Researcher: The surface this nanobody covers is a patch of strands and loops on a bacterial Rieske domain-containing protein, where tryptophan, leucine and proline lie among acidic side chains.

The target sequence is: MGTSIKTVDLGPESTFTKFPSEVTLGNWLYFLVKGKKGFSLLSAVCPHAGGEVVDWGTTFLCPDHGWRFENEEGICVNGPNSRMDAFPVTLTGGHFFAEIPAMYAS

The starting binder is: QLQLVESGGGLVQAGGSLRLSCTASGSTYAMGWFRQGPGKEREFVAVINISSGKTYYVDSVKGRFTISRDNAKNTLYLQMNSLKSEDTAVYYCAAKPYRNSPGVYWGKGTRVTVSS

The two are predicted to dock like this:
Amino acid sequence: MGTSIKTVDLGPESTFTKFPSEVTLGNWLYFLVKGKKGFSLLSAVCPHAGGEVVDWGTTFLCPDHGWRFENEEGICVNGPNSRMDAFPVTLTGGHFFAEIPAMYAS
Amino acid sequence: QLQLVESGGGLVQAGGSLRLSCTASGSTYAMGWFRQGPGKEREFVAVINISSGKTYYVDSVKGRFTISRDNAKNTLYLQMNSLKSEDTAVYYCAAKPYRNSPGVYWGKGTRVTVSS
């Protein structure tokens, strides 16, 4: 049995005045980002060892081990071939919707 | 809330040294230095994790810049050696007060000009 995918309404587009924007779903922090190919929701959990990825304005950086991620797709720019977990986002009817595994939605 | 006050900027000849300081008004989990050169976006320079003492640098400053901290004074330093004209920028102190705190706090910046 695979993990079910849940569509989550992130709210009206008008509430997001900049990118990245912080989004909290349950107890988990995400960043809504705008990339070349559209919108994505990035997990703030660092893929290295589970630390917190911090938005320092023009870059994401986890202070635990110094991994940096660019802020359009969350691709690691100073370490191994890795990235922040990313979930697709669509803009429908003036709202952003994310498709995420149900265990990440709570 | 958390206030950050930078000092130590100035005019220096290429090849020279400066030490920047940043005093924080309260506890911090991580602190760093960022810079914005003329006509450029703000860029990462160095970060220190306060509890572990681990430090991280952008490649262009490795071996020339050293980030450090004095816990007793709650003060962050950036020792800048072998300065180049490309290092000319406004340098900003930044801090994350604790894990999962909302946002990042920024100082007002201190100007460094490296003349050739």
């Amino acid at each position: 049995m695979g993990t079910s995918i849940k569509t989550v309404d992130l709210g009206p587009e008008s509430t997001f005045t900049k990118f990245p924007s912080e989004v909290t779903l349950g107890n988990w922090l995400y960043f809504l980002v705008k990339g070349k190919k559209g919108f994505s929701l990035l997990s703030a959990v660092c893929p290295h060892a589970g630390g917190e990825v911090v938005d320092w304005g023009t870059t994401f950086l986890c202070p635990d081990h110094g991994w940096r991620f660019e802020n359009e797709e969350g691709i690691c720019v100073n370490g191994p071939n890795s990235r922040m977990d990313a979930f697709p986002v669509t803009l429908t009817g003036g709202h952003f919707f994310a498709e995420i595994p149900a265990m990440y939605a709570s | 809330q958390l206030q950050l006050v930078e000092s130590g900027g100035g005019l220096v000849q290429a090849g020279g040294s400066l030490r920047l300081s940043c005093t924080a008004s309260g506890s911090t989990y991580a602190m760093g230095w960022f810079r914005q050169g003329p006509g450029k976006e703000r860029e990462f320079v160095a970060v220190i994790n306060i509890s572990s003492g681990k430090t991280y640098y952008v490649d262009s400053v490795k071996g020339r810049f050293t980030i450090s901290r004095d816990n007793a004074k709650n003060t962050l330093y950036l020792q800048m050696n072998s300065l180049k004209s490309e290092d000319t920028a406004v340098y900003y102190c930044a801090a994350k007060p604790y894990r999962n705190s909302p946002g990042v706090y920024w100082g007002k910046g201190t100007r460094v000009t490296v003349s050739s």

How do they meet?

Modeller: Binder A30, F34, A94, V104 and W106 surround target W56, while binder F44, V47, N49 and Y56 cover the area of target L61 and P63. Binder K96 and R99 form salt bridges with target E52 and D64, respectively. Numbering is sequential along each chain, without an antibody scheme. The structures and binding effects, however believable, are all computed rather than measured.

Researcher: Binder V104 rests against target W56. What does V104P do?

Modeller: It is predicted to be tolerated, with no real change, so the start remains the working design. Proline touches target V54 as well as W56, which gains contact with binder K96 and loses it with A30. One small nonpolar side chain can apparently stand in for another here.

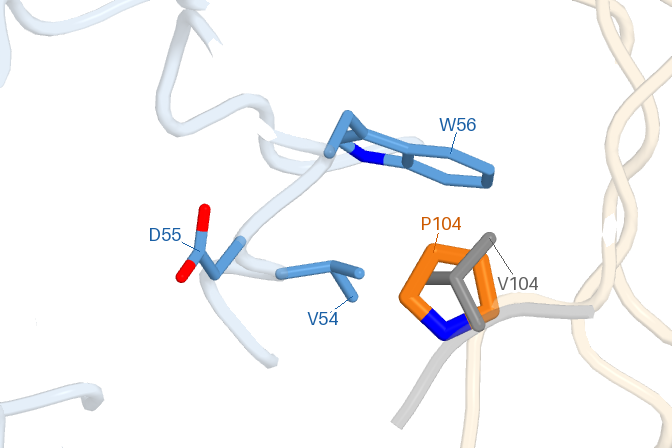
V104P beside target V54, D55 and W56, with the old side chain gray, the new one orange and target residues blue. Each close-up shows one of several predicted models, with close polar atoms joined by dashes; the text goes by what most predictions agree on, which may be fewer bonds.

Researcher: Next door, binder G103 only grazes target E22. What about G103H?

Modeller: This candidate is predicted to bind worse, and glycine stays. The complex cannot be modelled reliably, so there are no new contacts to explain why.

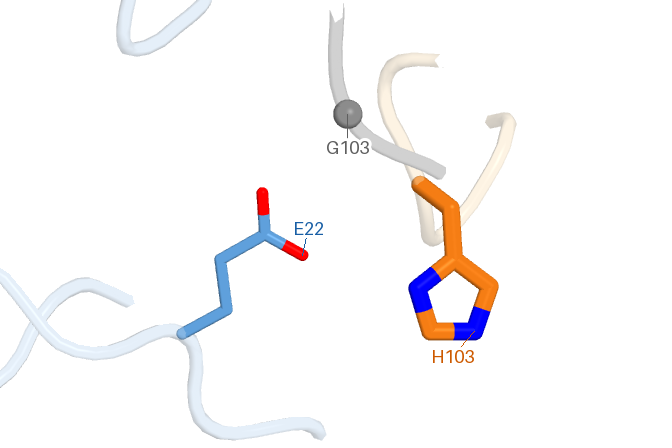
G103H near target E22.

Researcher: Binder N49 touches target P63 and hydrogen-bonds to its backbone and to D64, while the backbone of binder N100 bonds to target E52. How does N49V/N100M fare?

Modeller: Predicted affinity falls, and the pair is dropped. No dependable placement emerges for the binder. Both replacements trade a polar amide for a nonpolar group, but their effects cannot be separated here.

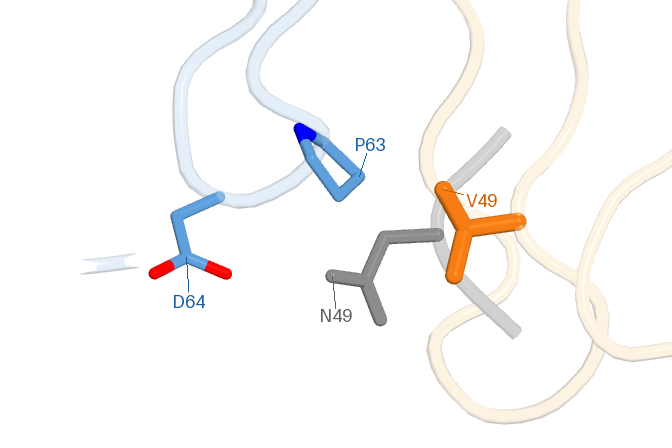
The N49V replacement with target P63 and D64.

Researcher: Binder K54 sits at the fringe of target D64 and H65. What if K54E reverses its charge?

Modeller: That is predicted to impair binding, so lysine remains. The bound arrangement is uncertain, although repulsion between glutamate and target D64 is a reasonable guess.

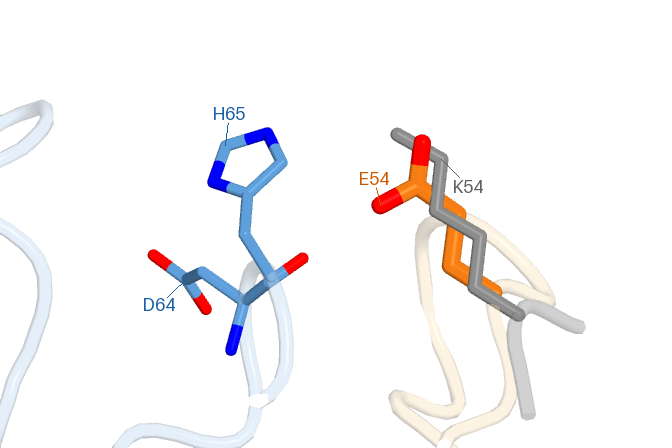
K54E alongside target D64 and H65.

Researcher: And N100R, where the asparagine's link to the target is that backbone hydrogen bond with E52?

Modeller: It is predicted to improve binding and enters the working design. Arginine keeps the bond to target E52 and also hydrogen-bonds to the backbone of target N27. Its length probably lets it reach this separate loop, and its positive charge should suit the acidic surroundings.

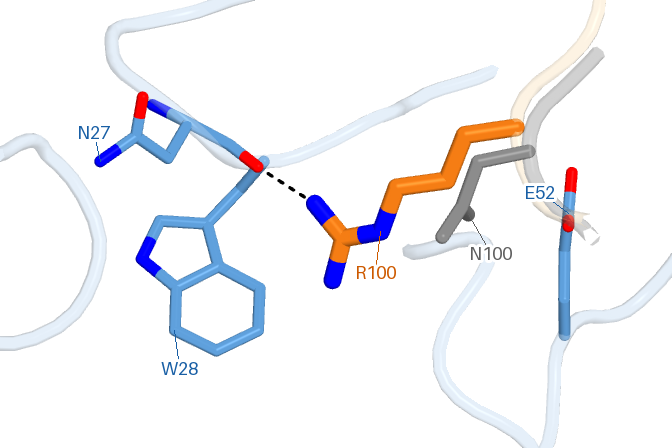
N100R with target N27, W28 and E52.

Researcher: Binder V47 lies against L61, on a target strand. What happens with V47W?

Modeller: Predicted affinity falls sharply, and valine is retained. There is no trustworthy structure to inspect, but the much larger indole ring may not fit where valine already meets the target.

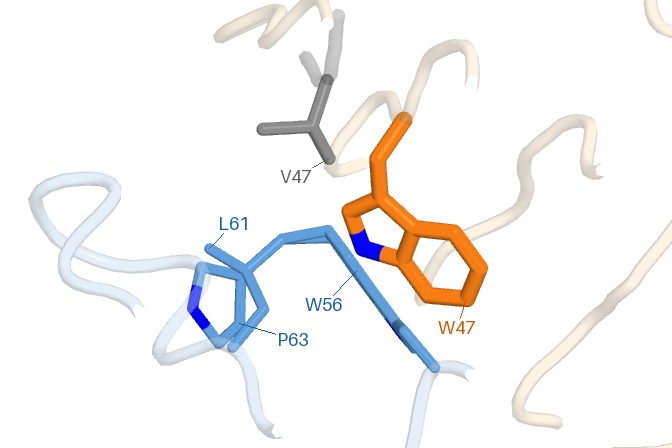
V47W with target W56, L61 and P63.

Researcher: Binder A30 contacts target W56 and P63. How does removing its methyl group with A30G turn out?

Modeller: The replacement is predicted to be tolerated, without a gain, so the working design keeps alanine. Glycine only brushes target W56. Binder Y29 leaves target P63 and D64 for V54, binder F34 and F44 gain target T59, and binder R42 loses its backbone bond to target T58. These changes may roughly cancel.

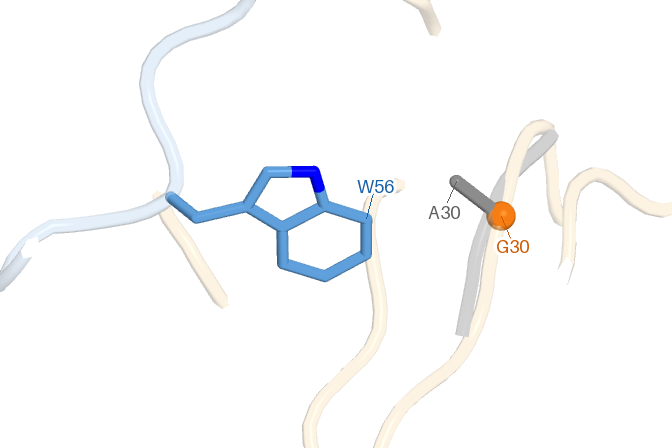
A30G near target W56, with the earlier binder superimposed on the new pose.

Researcher: Binder N49 still hydrogen-bonds to target D64 and the P63 backbone. What does N49R bring?

Modeller: It is predicted to be damaging and is not kept. Arginine lies against target P63 and D64 and forms a salt bridge with D64, but binder R99 loses its own bridge there and touches target E52 instead. The new ion pair seems merely to displace an existing one, while the asparagine's bond to the target backbone is lost.

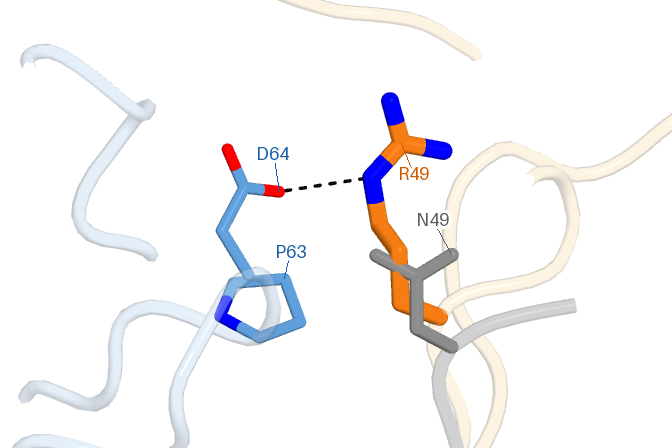
N49R beside target P63 and D64.

Researcher: Binder R100 bonds to the target N27 backbone and, through its own backbone, to target E52. What about R100S?

Modeller: Serine is predicted to bind worse, so arginine stays. The backbone bond survives and the hydroxyl also bonds to target E52, but the link to N27 disappears. A short, neutral hydrogen-bond donor apparently cannot substitute for reach and positive charge.

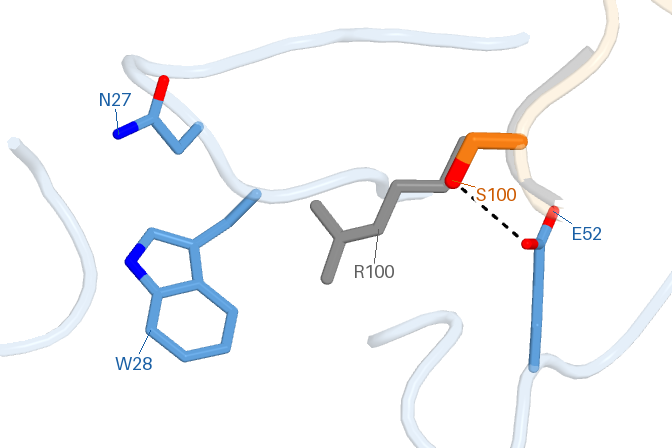
R100S with target N27, W28 and E52.

Researcher: Suppose N49V comes alone, replacing the amide that bonds to target P63 and D64.

Modeller: Predicted affinity rises, and V49 joins R100 in the working design. Valine sits against target P63. Binder K54 now bonds to the target D64 backbone, and binder F34 and Y56 gain target T59 and L61, respectively. Binder Y29 and A30 lose target P63, and Y29 also loses its bond to target D64. A nonpolar neighbor probably suits the proline ring and lets the interface resettle. This casts suspicion on methionine in N49V/N100M, although that candidate also lacks R100.

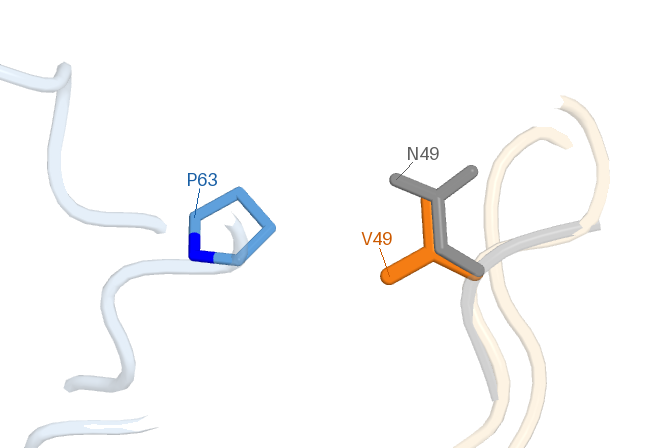
N49V at target P63, with the earlier binder superimposed on the new pose.

Researcher: Now binder A30 touches target W56, and binder V49 touches target P63. What is the result of A30G/V49F?

Modeller: The pair is predicted to be advantageous, and both replacements carry forward. Glycine hardly meets target W56, while phenylalanine spans target W56, L61 and P63. Binder Y29 gains target V54, and binder K96 gains target D55. The aromatic ring plausibly covers the hydrophobic patch more fully, perhaps with glycine making room. A30G alone looks neutral in an earlier background, but V49F is not isolated, so the credit belongs to the pair.

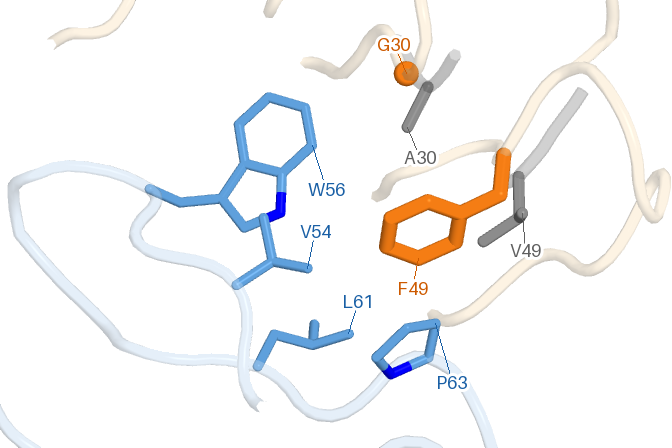
A30G/V49F with target V54, W56, L61 and P63.

Researcher: In this working design, binder R100 leans on target L29 and forms a salt bridge with target E52. What does going back with R100N do?

Modeller: It is predicted to impair binding, and arginine is kept. Asparagine makes only glancing contact with target E22, L29 and E52, and binder K96 loses target D55. Again, length and charge appear to matter.

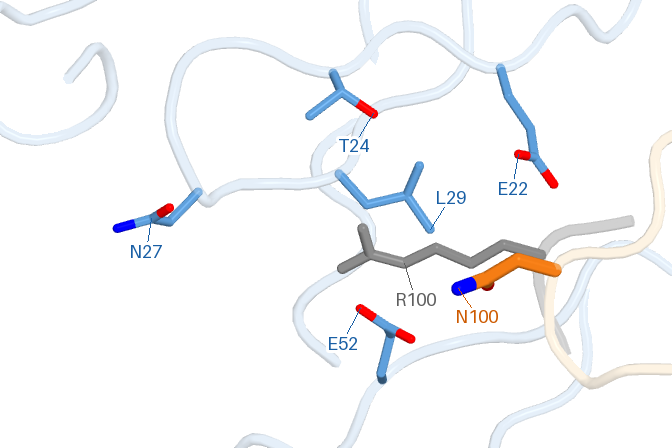
R100N among target E22, T24, N27, L29 and E52.

Researcher: Binder S101 is just within reach of target E22. How does S101R fare?

Modeller: This candidate is predicted to bind worse and is set aside. Arginine still only skims target E22, forming no salt bridge. Meanwhile binder A94 loses target W56, binder K96 loses target D55, and binder P102 loses its backbone bond to target K18. The extra bulk may disturb the binder's loop without finding a partner.

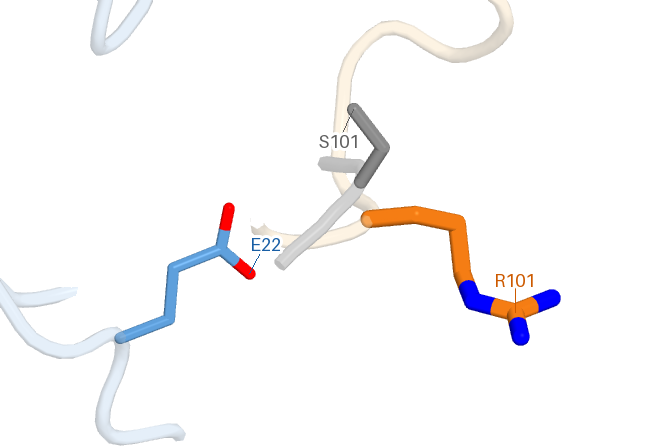
S101R near target E22.

Researcher: Binder G30 lightly touches target W56, and binder R100 engages target L29 and E52. What about G30L/R100Y?

Modeller: The combination is predicted to be severely damaging, so neither replacement is adopted. No reliable bound geometry is available. Leucine could crowd target W56, and tyrosine cannot keep the salt bridge, but their shares of the loss are unknown.

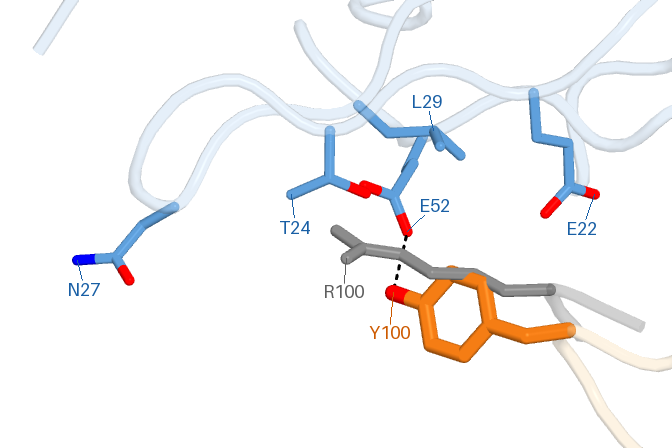
The R100Y replacement among target E22, T24, N27, L29 and E52.

Researcher: Binder F49 covers target W56, L61 and P63, and the backbone of binder P102 bonds to target K18. What follows from F49Y/P102G?

Modeller: Predicted affinity falls, leaving the working design unchanged. Tyrosine keeps the ring's contacts and adds a hydrogen bond to target W56, but glycine has no lasting hold on the target, and binder K96 loses target D55. Burying a hydroxyl may be costly, or losing proline may loosen the loop. Either could be responsible.

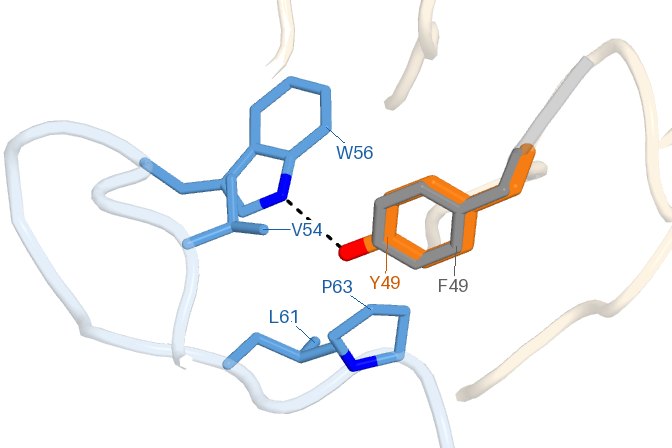
The F49Y replacement with target V54, W56, L61 and P63.

Researcher: And G30I/R100Y, again replacing the glycine beside target W56 and the arginine against target L29 and E52?

Modeller: It is predicted to bind far worse and is not carried forward. Isoleucine contacts target W56, while tyrosine touches target L29 and hydrogen-bonds to E52 in place of the salt bridge. Binder F44 trades target L61 for W56, binder Y29 loses target V54, and binder F34 loses target T59. Bulk at position 30 may shift the hydrophobic center, although the lost charge at 100 could matter too.

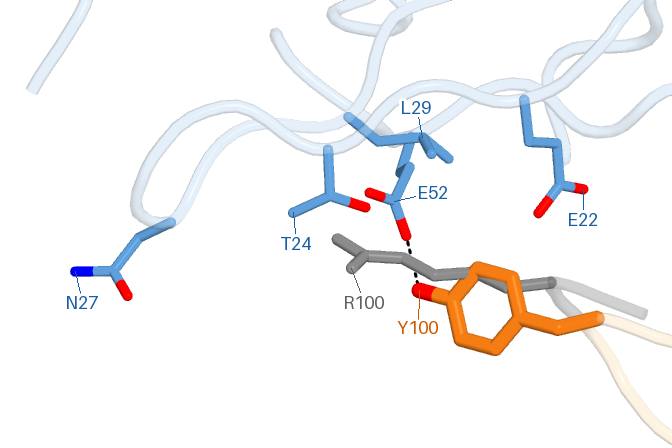
R100Y from this pair, with target E22, T24, N27, L29 and E52.

Researcher: Binder G32 also makes only faint contact with target W56. What does G32T do?

Modeller: It is predicted to impair binding greatly, so glycine stays. The binder cannot be placed with confidence. A branched side chain may take up space that target W56 needs.

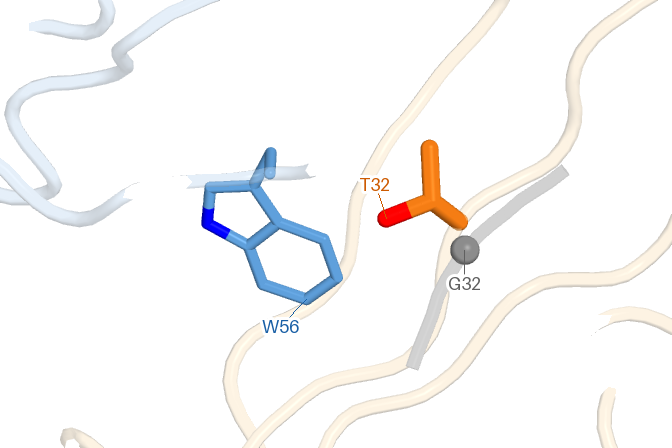
G32T beside target W56.

Researcher: Binder S52 has no consistent contact with the target. What about S52T?

Modeller: Predicted affinity is essentially unchanged, and the working design keeps serine. Threonine finds no stable partner either, which may be why the extra methyl group matters little. The backbone bond from binder P102 to target K18 disappears without an evident cost.

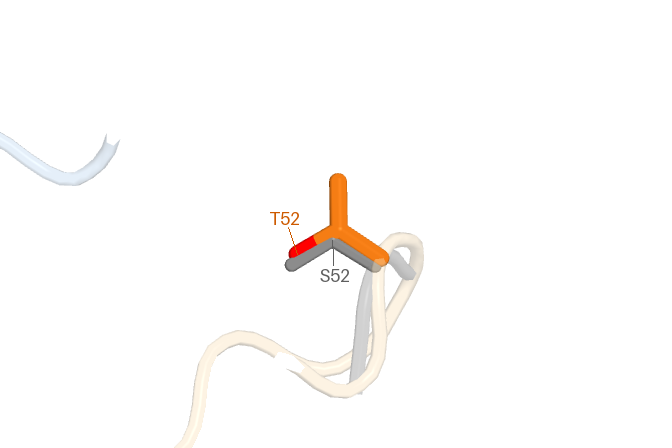
S52T, with no target residue close enough to be drawn.

Researcher: Which candidate ranks highest overall?

Modeller: The one carrying A30G/N49F/N100R relative to the start. It is predicted to bind far better than the starting binder, with moderate confidence in the modelled interface.

Its sequence is: QLQLVESGGGLVQAGGSLRLSCTASGSTYGMGWFRQGPGKEREFVAVIFISSGKTYYVDSVKGRFTISRDNAKNTLYLQMNSLKSEDTAVYYCAAKPYRRSPGVYWGKGTRVTVSS

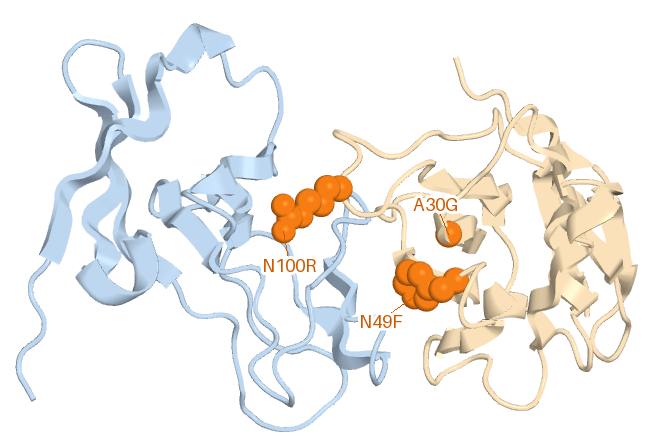
The whole final complex, with the target pale blue, the binder pale orange and side chains that differ from the start as orange spheres.

Researcher: What does this target want from a binder?

Modeller: The predictions favor a hydrophobic center over target W56, L61 and P63, supplied by binder F34, F44, V47, F49, Y56, A94 and V104. Binder position 49 does best with a nonpolar side chain, particularly phenylalanine paired with glycine at 30. Around that center, binder K54, Y56 and K96 hydrogen-bond to the target backbone, and binder R99 and R100 pair with target E52. Position 100 prefers long, positive arginine to asparagine or serine.

The predictions argue against more bulk at binder positions 32, 47 and 103, a negative charge at 54, and large side chains at 30 combined with tyrosine at 100. They also favor keeping binder F49 and P102 together. Arginine at 49 or 101 lowers predicted affinity despite nearby target acids, so a new charge seems worthwhile only when it finds a partner without displacing contacts already in place.